# A nanobody against the helical face of a DUF448 protein

The target is a DUF448 domain-containing protein from an Actinomycetota bacterium: MSVTRMCVGCRNRSTTDSLIRVVCEDLQVIVDRNRTHGGRGAYVHCNLECVQSAAIRKALPRALRVSALLDLQALIAYVTQESEVINR

The starting binder is a 119-residue nanobody: QVQLQESGGGLVQAGGSLRLSCAASGTIISSIDVGWYRQAPGKQREWVAGILSGGLIAYADFVKGRFTISRDNAKNTVFLQMNSLKPEDTAVYYCNRLLLKFKGGIEPWGKGTQVTVSS

Folding the sequences together gives this model.
């Protein structure tokens, strides 16, 4: 039985194999690739549509329980590079 | 039909600057996610920078601090300001819709604009 989580972007539940876990570090949203980072995490599908949805709805600050502005550049860069059709 | 046209390349000395333009037709530039890519001879095409329709911006690690992507809605154009250019930045630069958002196939690539940085 795989664990399921809700994507904070589209709000659909998926197995954790199809989601990326993110955490807040120094007001930056970073990808917790090995799921070893302690503290509060959130899950989002690895695509720009879900990341952009989560940002617009302020779902990431809410899920990570941070009241300050979060820097999303690292998350967007990660998702863009992982999801490219052409080989990097 | 959405079309993106690259321009602004040229020959510059190391340390110099160039500003690339990606002019859109057939769509409103703020309604699409746009990326800059580059391809040096004998290498694979690589993502450089992106600006999402909602205004979020991101850069590849190798260009952090040197390049700035921006959008001018009145000109229907995305720009890439390239500063502190190095010889390894020599490549053909392309703009295209970020491929994550396009469904149904491979977006056609334009002719690109050549950037050559001499040492």
């Amino acid at each position: 039985m795989s664990v399921t989580r809700m994507c904070v972007g589209c709000r659909n539940r998926s197995t954790t194999d199809s989601l990326i876990r993110v955490v807040c570090e120094d007001l930056q949203v970073i990808v917790d690739r090995n799921r070893t980072h302690g503290g509060r995490g959130a899950y989002v599908h690895c695509n720009l549509e879900c990341v952009q949805s989560a940002a617009i709805r302020k779902a990431l600050p809410r899920a990570l329980r941070v009241s300050a502005l979060l820097d999303l550049q690292a998350l967007i860069a990660y998702v863009t590079q992982e999801s490219e059709v052409i080989n990097r | 039909q959405v079309q993106l046209q690259e321009s602004g390349g040229g020959l510059v000395q190391a340390g110099g600057s160039l500003r690339l333009s990606c002019a859109a037709s057939g769509t409103i530039i703020s309604s699409i996610d746009v990326g800059w890519y580059r391809q040096a001879p004998g290498k694979q095409r690589e993502w450089v920078a992106g600006i999402l329709s909602g205004g979020l911006i991101a850069y590849a690690d190798f260009v952090k601090g040197r390049f700035t992507i921006s959008r001018d809605n009145a000109k229907n154009t995305v720009f890439l300001q390239m500063n502190s250019l190095k010889p390894e930045d020599t490549a053909v630069y392309y703009c295209n819709r970020l491929l994550l958002k396009f469904k149904g196939g491979i977006e056609p690539w334009g002719k690109g604009t050549q950037v050559t940085v001499s040492s």

The site is mainly helical, with target Leu48 and Gln52 on one helix and Ile76, Ala77, Thr80, Gln81 and Glu84 along another. In the starting design, Leu52 of the binder's CDR2 loop bridges the two. Its neighbours Ser53 and Gly54 hydrogen-bond to target Gln52, while binder Leu56 and Ala58 rest on target Ile76. CDR3 reaches target Leu48 through Leu98 and Leu100, and the binder's framework residues Tyr37 and Trp47 lie along the second helix.

Numbering runs sequentially along each chain and follows no antibody scheme. All the structures are computer models, and every effect on binding is predicted from them, not measured.

## The CDR2 bridge and the CDR3 flank

The first candidate combines L52Y and Y59G in CDR2, and its predicted grip on the target is far looser than before. Binder Leu52 normally fits among target Leu48, Gln52 and Ile76, whereas Tyr59 only grazes target Gln73 and Ala77. The variant has no reliable placement, so there are no new contacts to read. Tyrosine may be too large for the space between the helices, or glycine may loosen the binder's strand, but the pair cannot tell us which. The starting design stays.

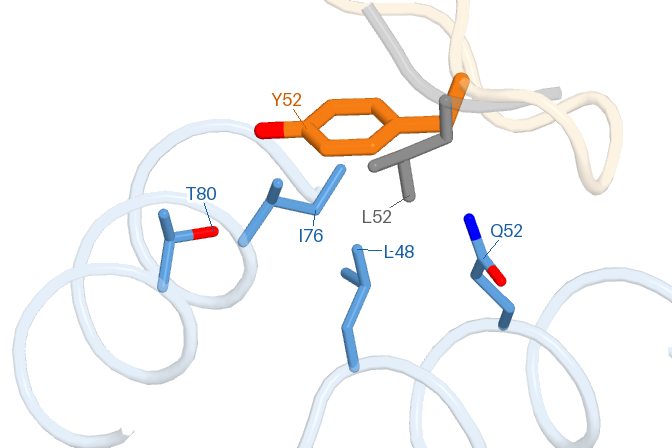
L52Y beside target Leu48, Gln52, Ile76 and Thr80, with the old side chain in gray, the new one in orange and target residues in blue. The close-ups each come from a single predicted structure, whose polar contacts are dashed; the text counts only contacts that most of the models share.

With L99R and F102P in CDR3, predicted binding goes up, making this the best design so far. Neither original side chain holds a lasting contact. Now Arg99 lies against target Leu48 and Pro102 brushes Asn87, although binder Leu100 gives up its packing on target Leu48 and Ser83. Arginine's long stem can cover a hydrophobic residue while its charge stays in water, and proline may stiffen the loop. Either could account for the gain, and both are carried forward.

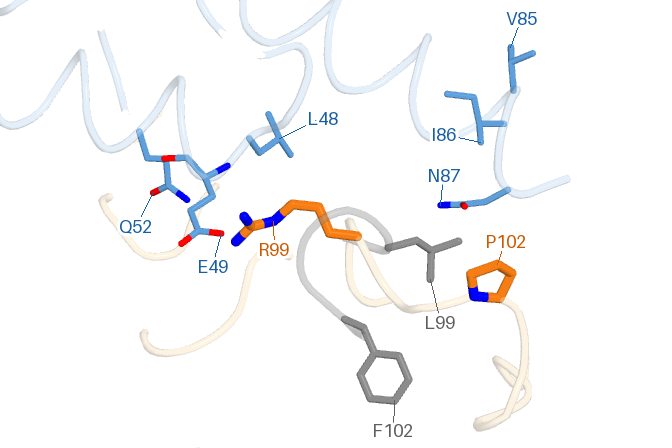
L99R and F102P, with target Leu48, Glu49, Gln52 and the stretch from Val85 to Asn87.

The R99Y variant is expected to lose a great deal of affinity. Where binder Arg99 leans on target Leu48, tyrosine leaves the complex without a dependable pose. A rigid ring may suit this part of the loop poorly, though no contacts are available to confirm that. Arginine is kept.

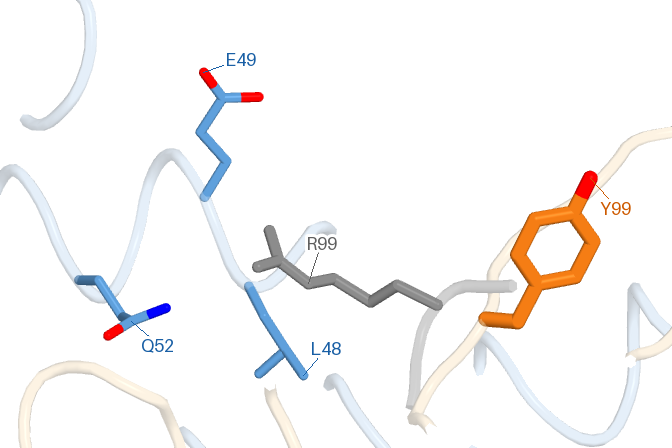
R99Y laid onto the earlier design's pose, near target Leu48, Glu49 and Gln52.

## Around target Gln52 and Ile76

Introducing S53E and A58T into CDR2 greatly weakens predicted binding. Binder Ser53 has only a glancing contact with target Gln52 at this stage, while Ala58 sits against target Gln73, Ile76 and Ala77. This variant also fails to settle convincingly on the target. Branched threonine could crowd the helix, and glutamate could be costly to bring out of water. Neither can be blamed alone, and both are dropped.

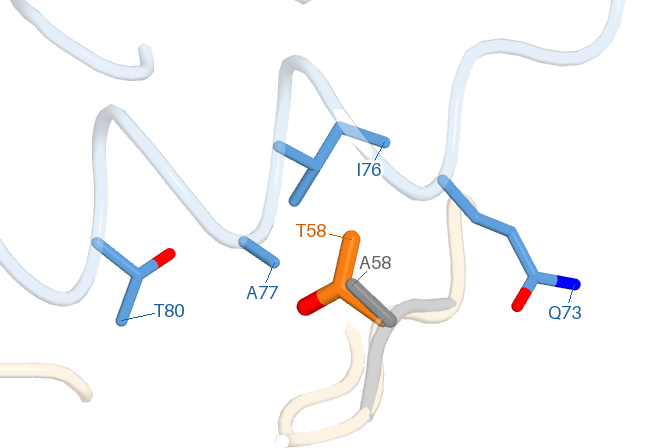
A58T laid onto the earlier design's pose, facing target Gln73, Ile76, Ala77 and Thr80.

Relative to the best design so far, G54V is predicted to bind better, and it is adopted. Glycine at this CDR2 position offers target Gln52 only a backbone hydrogen bond. Valine packs against Gln52 and reaches Ile56, one turn further along the helix. The likely benefit is that a compact, nonpolar side chain covers surface that glycine leaves bare.

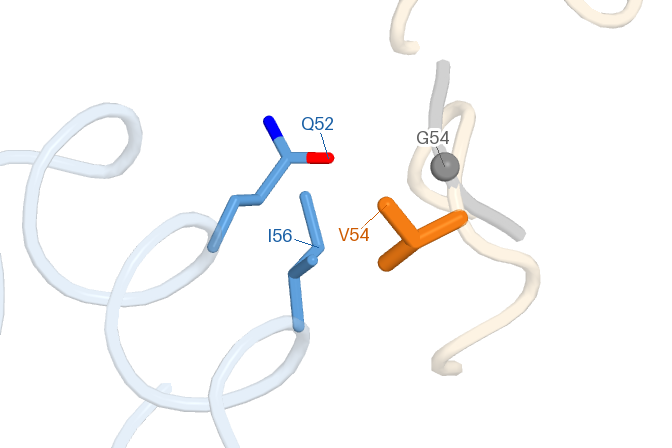
G54V next to target Gln52 and Ile56.

The modelled interaction of the next candidate, S53F with L56G, loses much of its strength. Binder Phe53 trades serine's hydrogen bond to target Gln52 for packing on Gln52 and Ile56, while Gly56 hardly reaches the target Ile76 that leucine covered. Uncovering that hydrophobic side chain is a plausible cost, but the new ring may also strain CDR2. Neither substitution is retained.

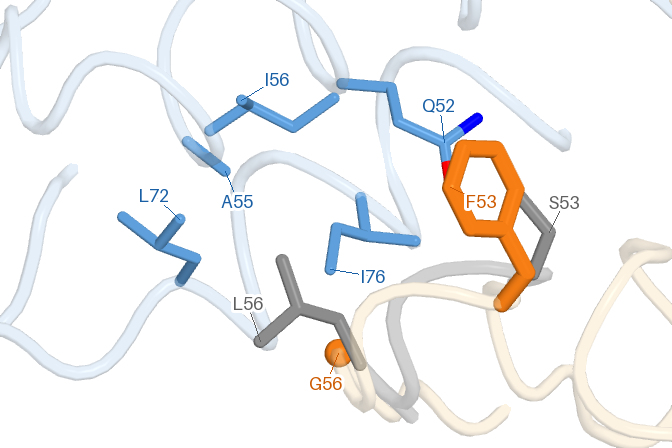
S53F and L56G among target Gln52, Ala55, Ile56, Leu72 and Ile76.

With D33F in CDR1 and I57T in CDR2, the computed grip is tighter than before. Binder Asp33 hydrogen-bonds to target Gln52, whereas phenylalanine spreads across Leu48, Glu49 and Gln52 and removes a negative charge from the neighbourhood of Glu49. Binder position 57 merely skims target Gln73 and Ile76 with either side chain. Elsewhere, binder Ser53 gains a backbone hydrogen bond to target Gln52, and Arg99 meets target Asn87. The contacts suggest a role for the ring without isolating it, and both substitutions join the best design so far.

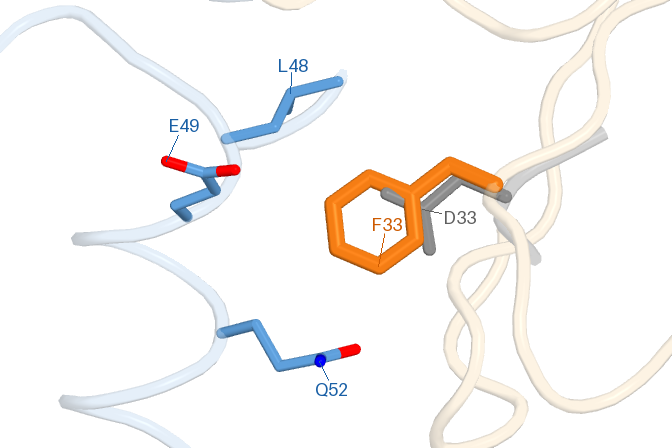
D33F beside target Leu48, Glu49 and Gln52.

Put A58H and L100K on the binder, and predicted binding falls steeply. In CDR2, His58 keeps alanine's packing on target Ile76 and Ala77, loses Gln73, and both packs against and hydrogen-bonds to Thr80. In CDR3, Lys100 abandons leucine's place on target Leu48 and Glu49 for a faint touch on Asn87, which binder Arg99 releases. Crowding by histidine or the displacement in CDR3 may outweigh the new hydrogen bond. The pair is discarded.

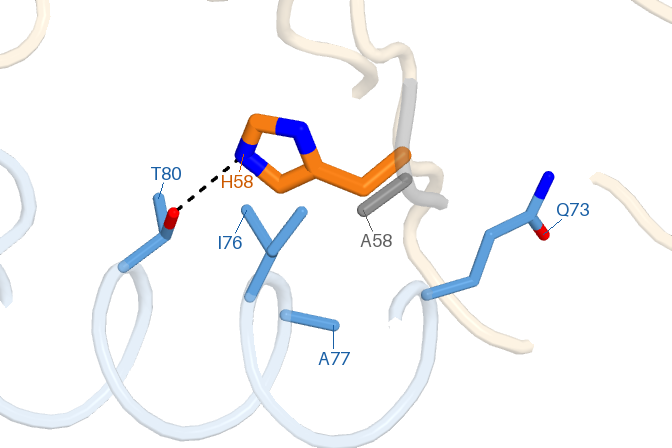
A58H alongside target Gln73, Ile76, Ala77 and Thr80.

The variant carrying F33V and G104Y is predicted to lose much of its affinity. Binder Val33 scarcely reaches target Leu48 and Gln52, where phenylalanine covered both along with Glu49. In CDR3, Tyr104 finds no stable partner, while glycine lightly touched target Asn87. Binder Leu100 gains a backbone hydrogen bond with target Leu48, and Lys101 a salt bridge with target Glu49, yet these do not rescue the candidate. Loss of the ring is the more visible explanation, though tyrosine could also disturb the loop. Phe33 and Gly104 remain.

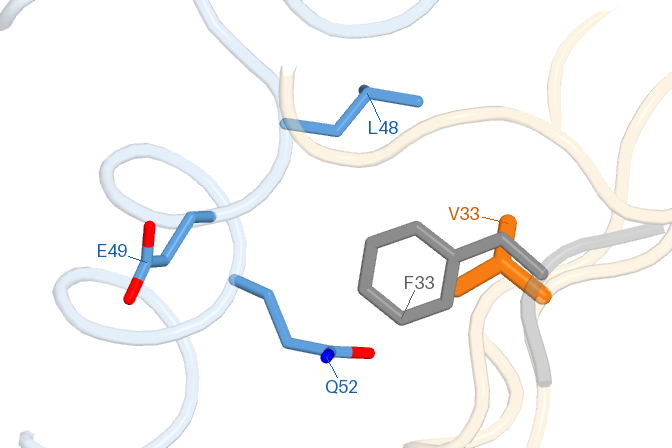
F33V with target Leu48, Glu49 and Gln52.

## The rim and the centre of the interface

P102T in the binder leaves predicted binding essentially as it is. Proline's marginal contact with target Asn87 disappears, as does a hydrogen bond from binder Gln44 to target Arg88. Neither seems to contribute much here, and this CDR3 position apparently does not require proline's rigidity. The best design so far is unchanged.

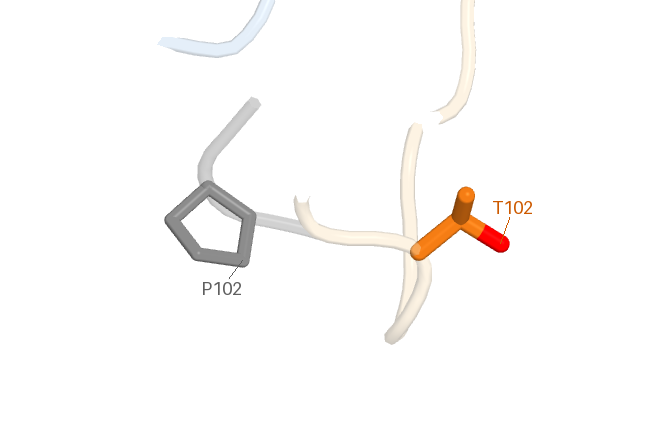
P102T, with the old binder laid onto the new pose and no target residue close enough to draw.

Compared with the best design so far, L52E is expected to bind far worse. Binder Leu52 lies on target Leu48 and Ile76, and with glutamate there no trustworthy pose emerges. Burying a carboxylate between hydrophobic side chains would be expensive, which is the probable cause. Together with the earlier tyrosine candidate, this suggests that the position needs both moderate size and nonpolar character. Leucine stays.

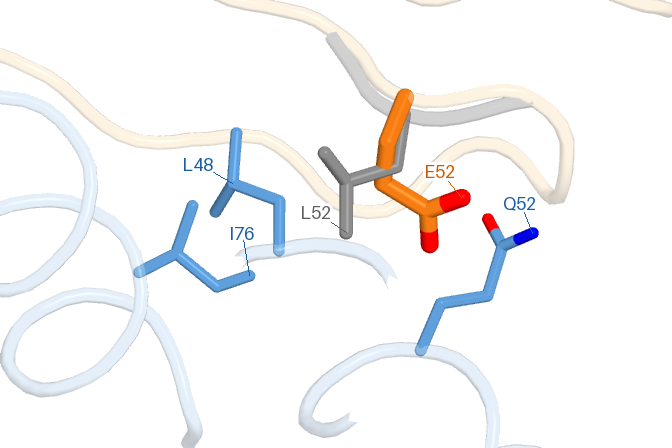
L52E laid onto the earlier design's pose, among target Leu48, Gln52 and Ile76.

The interaction made by the L100E and P102R variant keeps about the same computed strength. Binder Glu100 gives up leucine's packing on target Leu48 and Glu49 and puts a like charge close to Glu49. Arg102 has no persistent contact in place of proline's light touch on target Asn87, and binder Arg99 leaves Asn87 too. These changes look unfavorable, so the contacts do not explain the level result. The pair is not taken up.

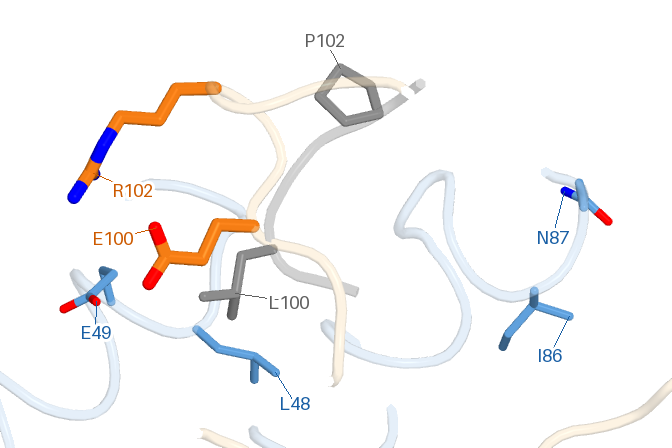
L100E and P102R, with target Leu48, Glu49, Ile86 and Asn87.

The Y59T variant's predicted grip is neither appreciably tighter nor looser than before. Both side chains at this CDR2 position only skirt target Gln73 and Ala77, so the ring appears dispensable. The binder also loses the Gln44 bond to target Arg88 and the Arg99 contact with target Asn87, at no evident cost. With nothing gained, Tyr59 is kept.

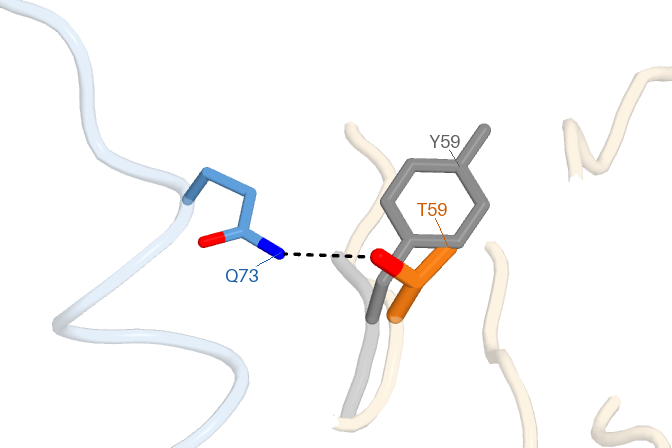
Y59T near target Gln73.

With L100W on the binder, predicted binding is roughly flat. Tryptophan preserves leucine's packing on target Leu48 and Glu49 and adds Asn47, while binder Arg99 again lets go of target Asn87. Alongside the glutamate result, this suggests an adaptable stretch of CDR3 where extra bulk earns little. Leucine is retained.

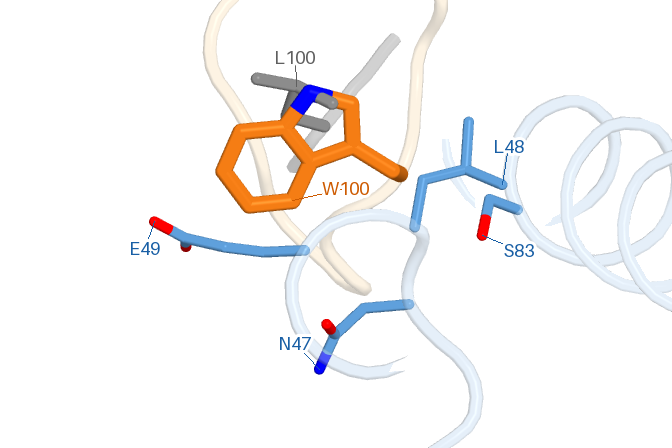
L100W with target Asn47, Leu48, Glu49 and Ser83.

## The CDR2 turn and its adjoining strand

The V54D variant is expected to suffer a large loss of affinity. Binder Val54 packs against target Gln52 and makes a backbone hydrogen bond to it. With aspartate, the nanobody takes a different pose, in which this residue only grazes target Gln81. A short, charged side chain presumably suits the original seat poorly, and the substitution is rejected.

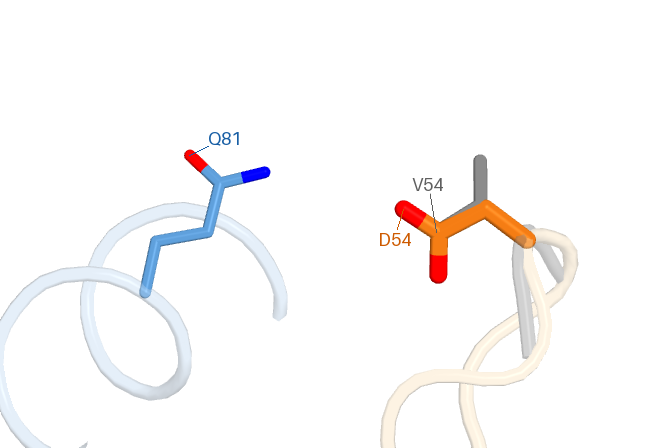
V54D near target Gln81, with the old binder laid onto the new pose.

Together, A58S and R99P leave modelled binding about where it is. Binder Ser58 keeps alanine's packing on target Gln73, Ile76 and Ala77 and adds hydrogen bonds to the backbone of Gln73 and Ala77. Binder Arg99 by now lies against target Glu84 and Asn87 and forms a salt bridge with Glu84, whereas proline retains only the packing on Glu84. A gain and a loss may cancel, or both changes may be mild, so the salt bridge cannot be called essential. Neither is carried forward.

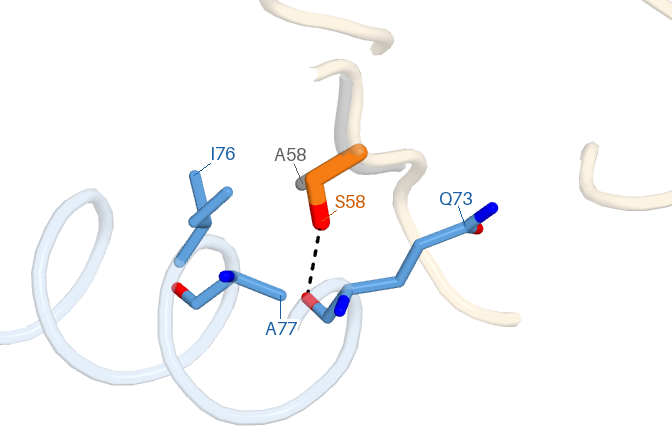
A58S facing target Gln73, Ile76 and Ala77.

Relative to the best design so far, V54F is predicted to bind worse. Phenylalanine keeps valine's backbone hydrogen bond and packing with target Gln52 and also reaches Ile56, while binder Arg99 gains contact with target Ser83. The contacts alone do not account for the decline. Perhaps the ring is too bulky for the turn to sit comfortably, and valine holds its place.

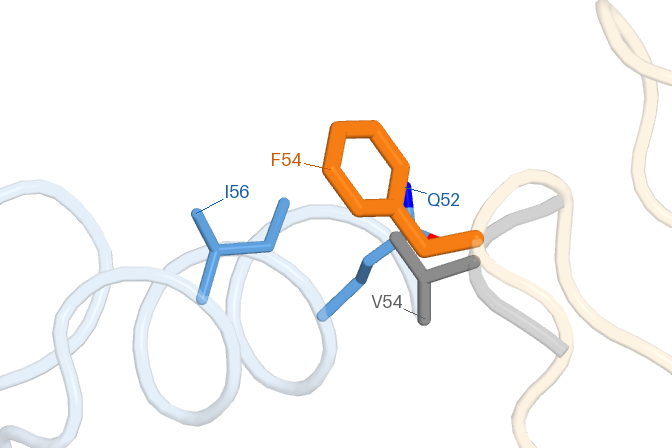
V54F next to target Gln52 and Ile56.

The interaction made by the S53P variant gains predicted strength, and proline is adopted. Binder Ser53 hydrogen-bonds to target Gln52 through both backbone and side chain, and proline replaces those bonds with packing. Further away, binder Leu56 reaches target Leu72, Leu100 makes a backbone-to-backbone hydrogen bond with target Leu48, and Lys101 meets target Asn47. Binder Leu52 loses target Leu48, and Gln44 loses its bond to target Arg88. Proline may hold the turn in a shape that seats the whole nanobody better.

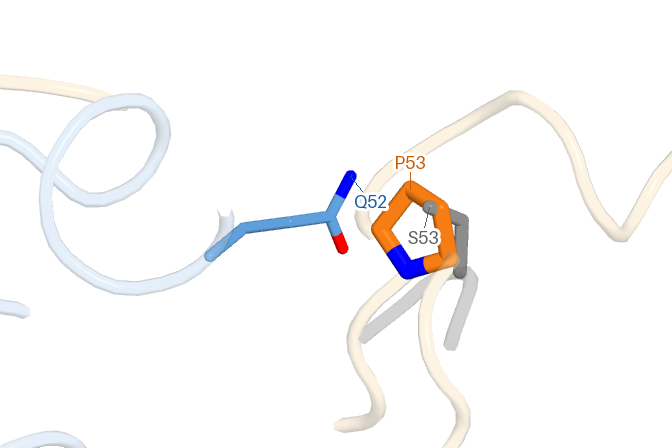
S53P beside target Gln52.

## The whole interface

The best design overall carries D33F, S53P, G54V, I57T, L99R and F102P. It is predicted to bind far better than the start, and its interface is modelled with confidence.

Its sequence is: QVQLQESGGGLVQAGGSLRLSCAASGTIISSIFVGWYRQAPGKQREWVAGILPVGLTAYADFVKGRFTISRDNAKNTVFLQMNSLKPEDTAVYYCNRLRLKPKGGIEPWGKGTQVTVSS

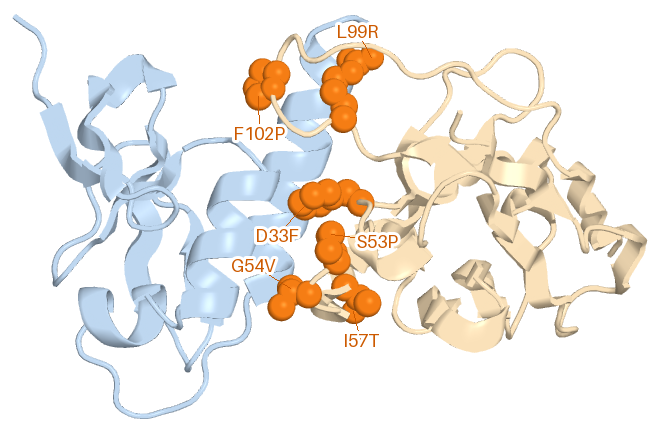
The final complex, with the target in pale blue, the binder in pale orange and the side chains that differ from the start as orange spheres.

The predictions favor a close-fitting, largely nonpolar surface over target Leu48, Gln52, Ile56 and Ile76. On the binder, that means leucine at 52 between the helices, proline at 53 and a compact hydrophobic residue such as valine at 54. Paired substitutions also point, less firmly, to an aromatic ring at 33, leucine at 56 and a small residue at 58. Binder Tyr37, Trp47 and Leu98 contact the target in both the starting and final models, but their preferences are untested.

CDR3 lines the edge of the site, near target Asn47 to Glu49 and Ser83 to Asn87, and appears more permissive. Arginine is a supported choice at binder position 99, while 100 and 102 accept quite different side chains with little predicted change.

The models argue against acidic residues at binder positions 52 and 54, phenylalanine at 54 and tyrosine at 99. On the weaker evidence of pairs, they also discourage bulky replacements at 52, 53 and 58 and glycine at 56. An added hydrogen bond or salt bridge is no assurance of a gain here, and the predictions mostly reward side chains of suitable size and shape against the two helices.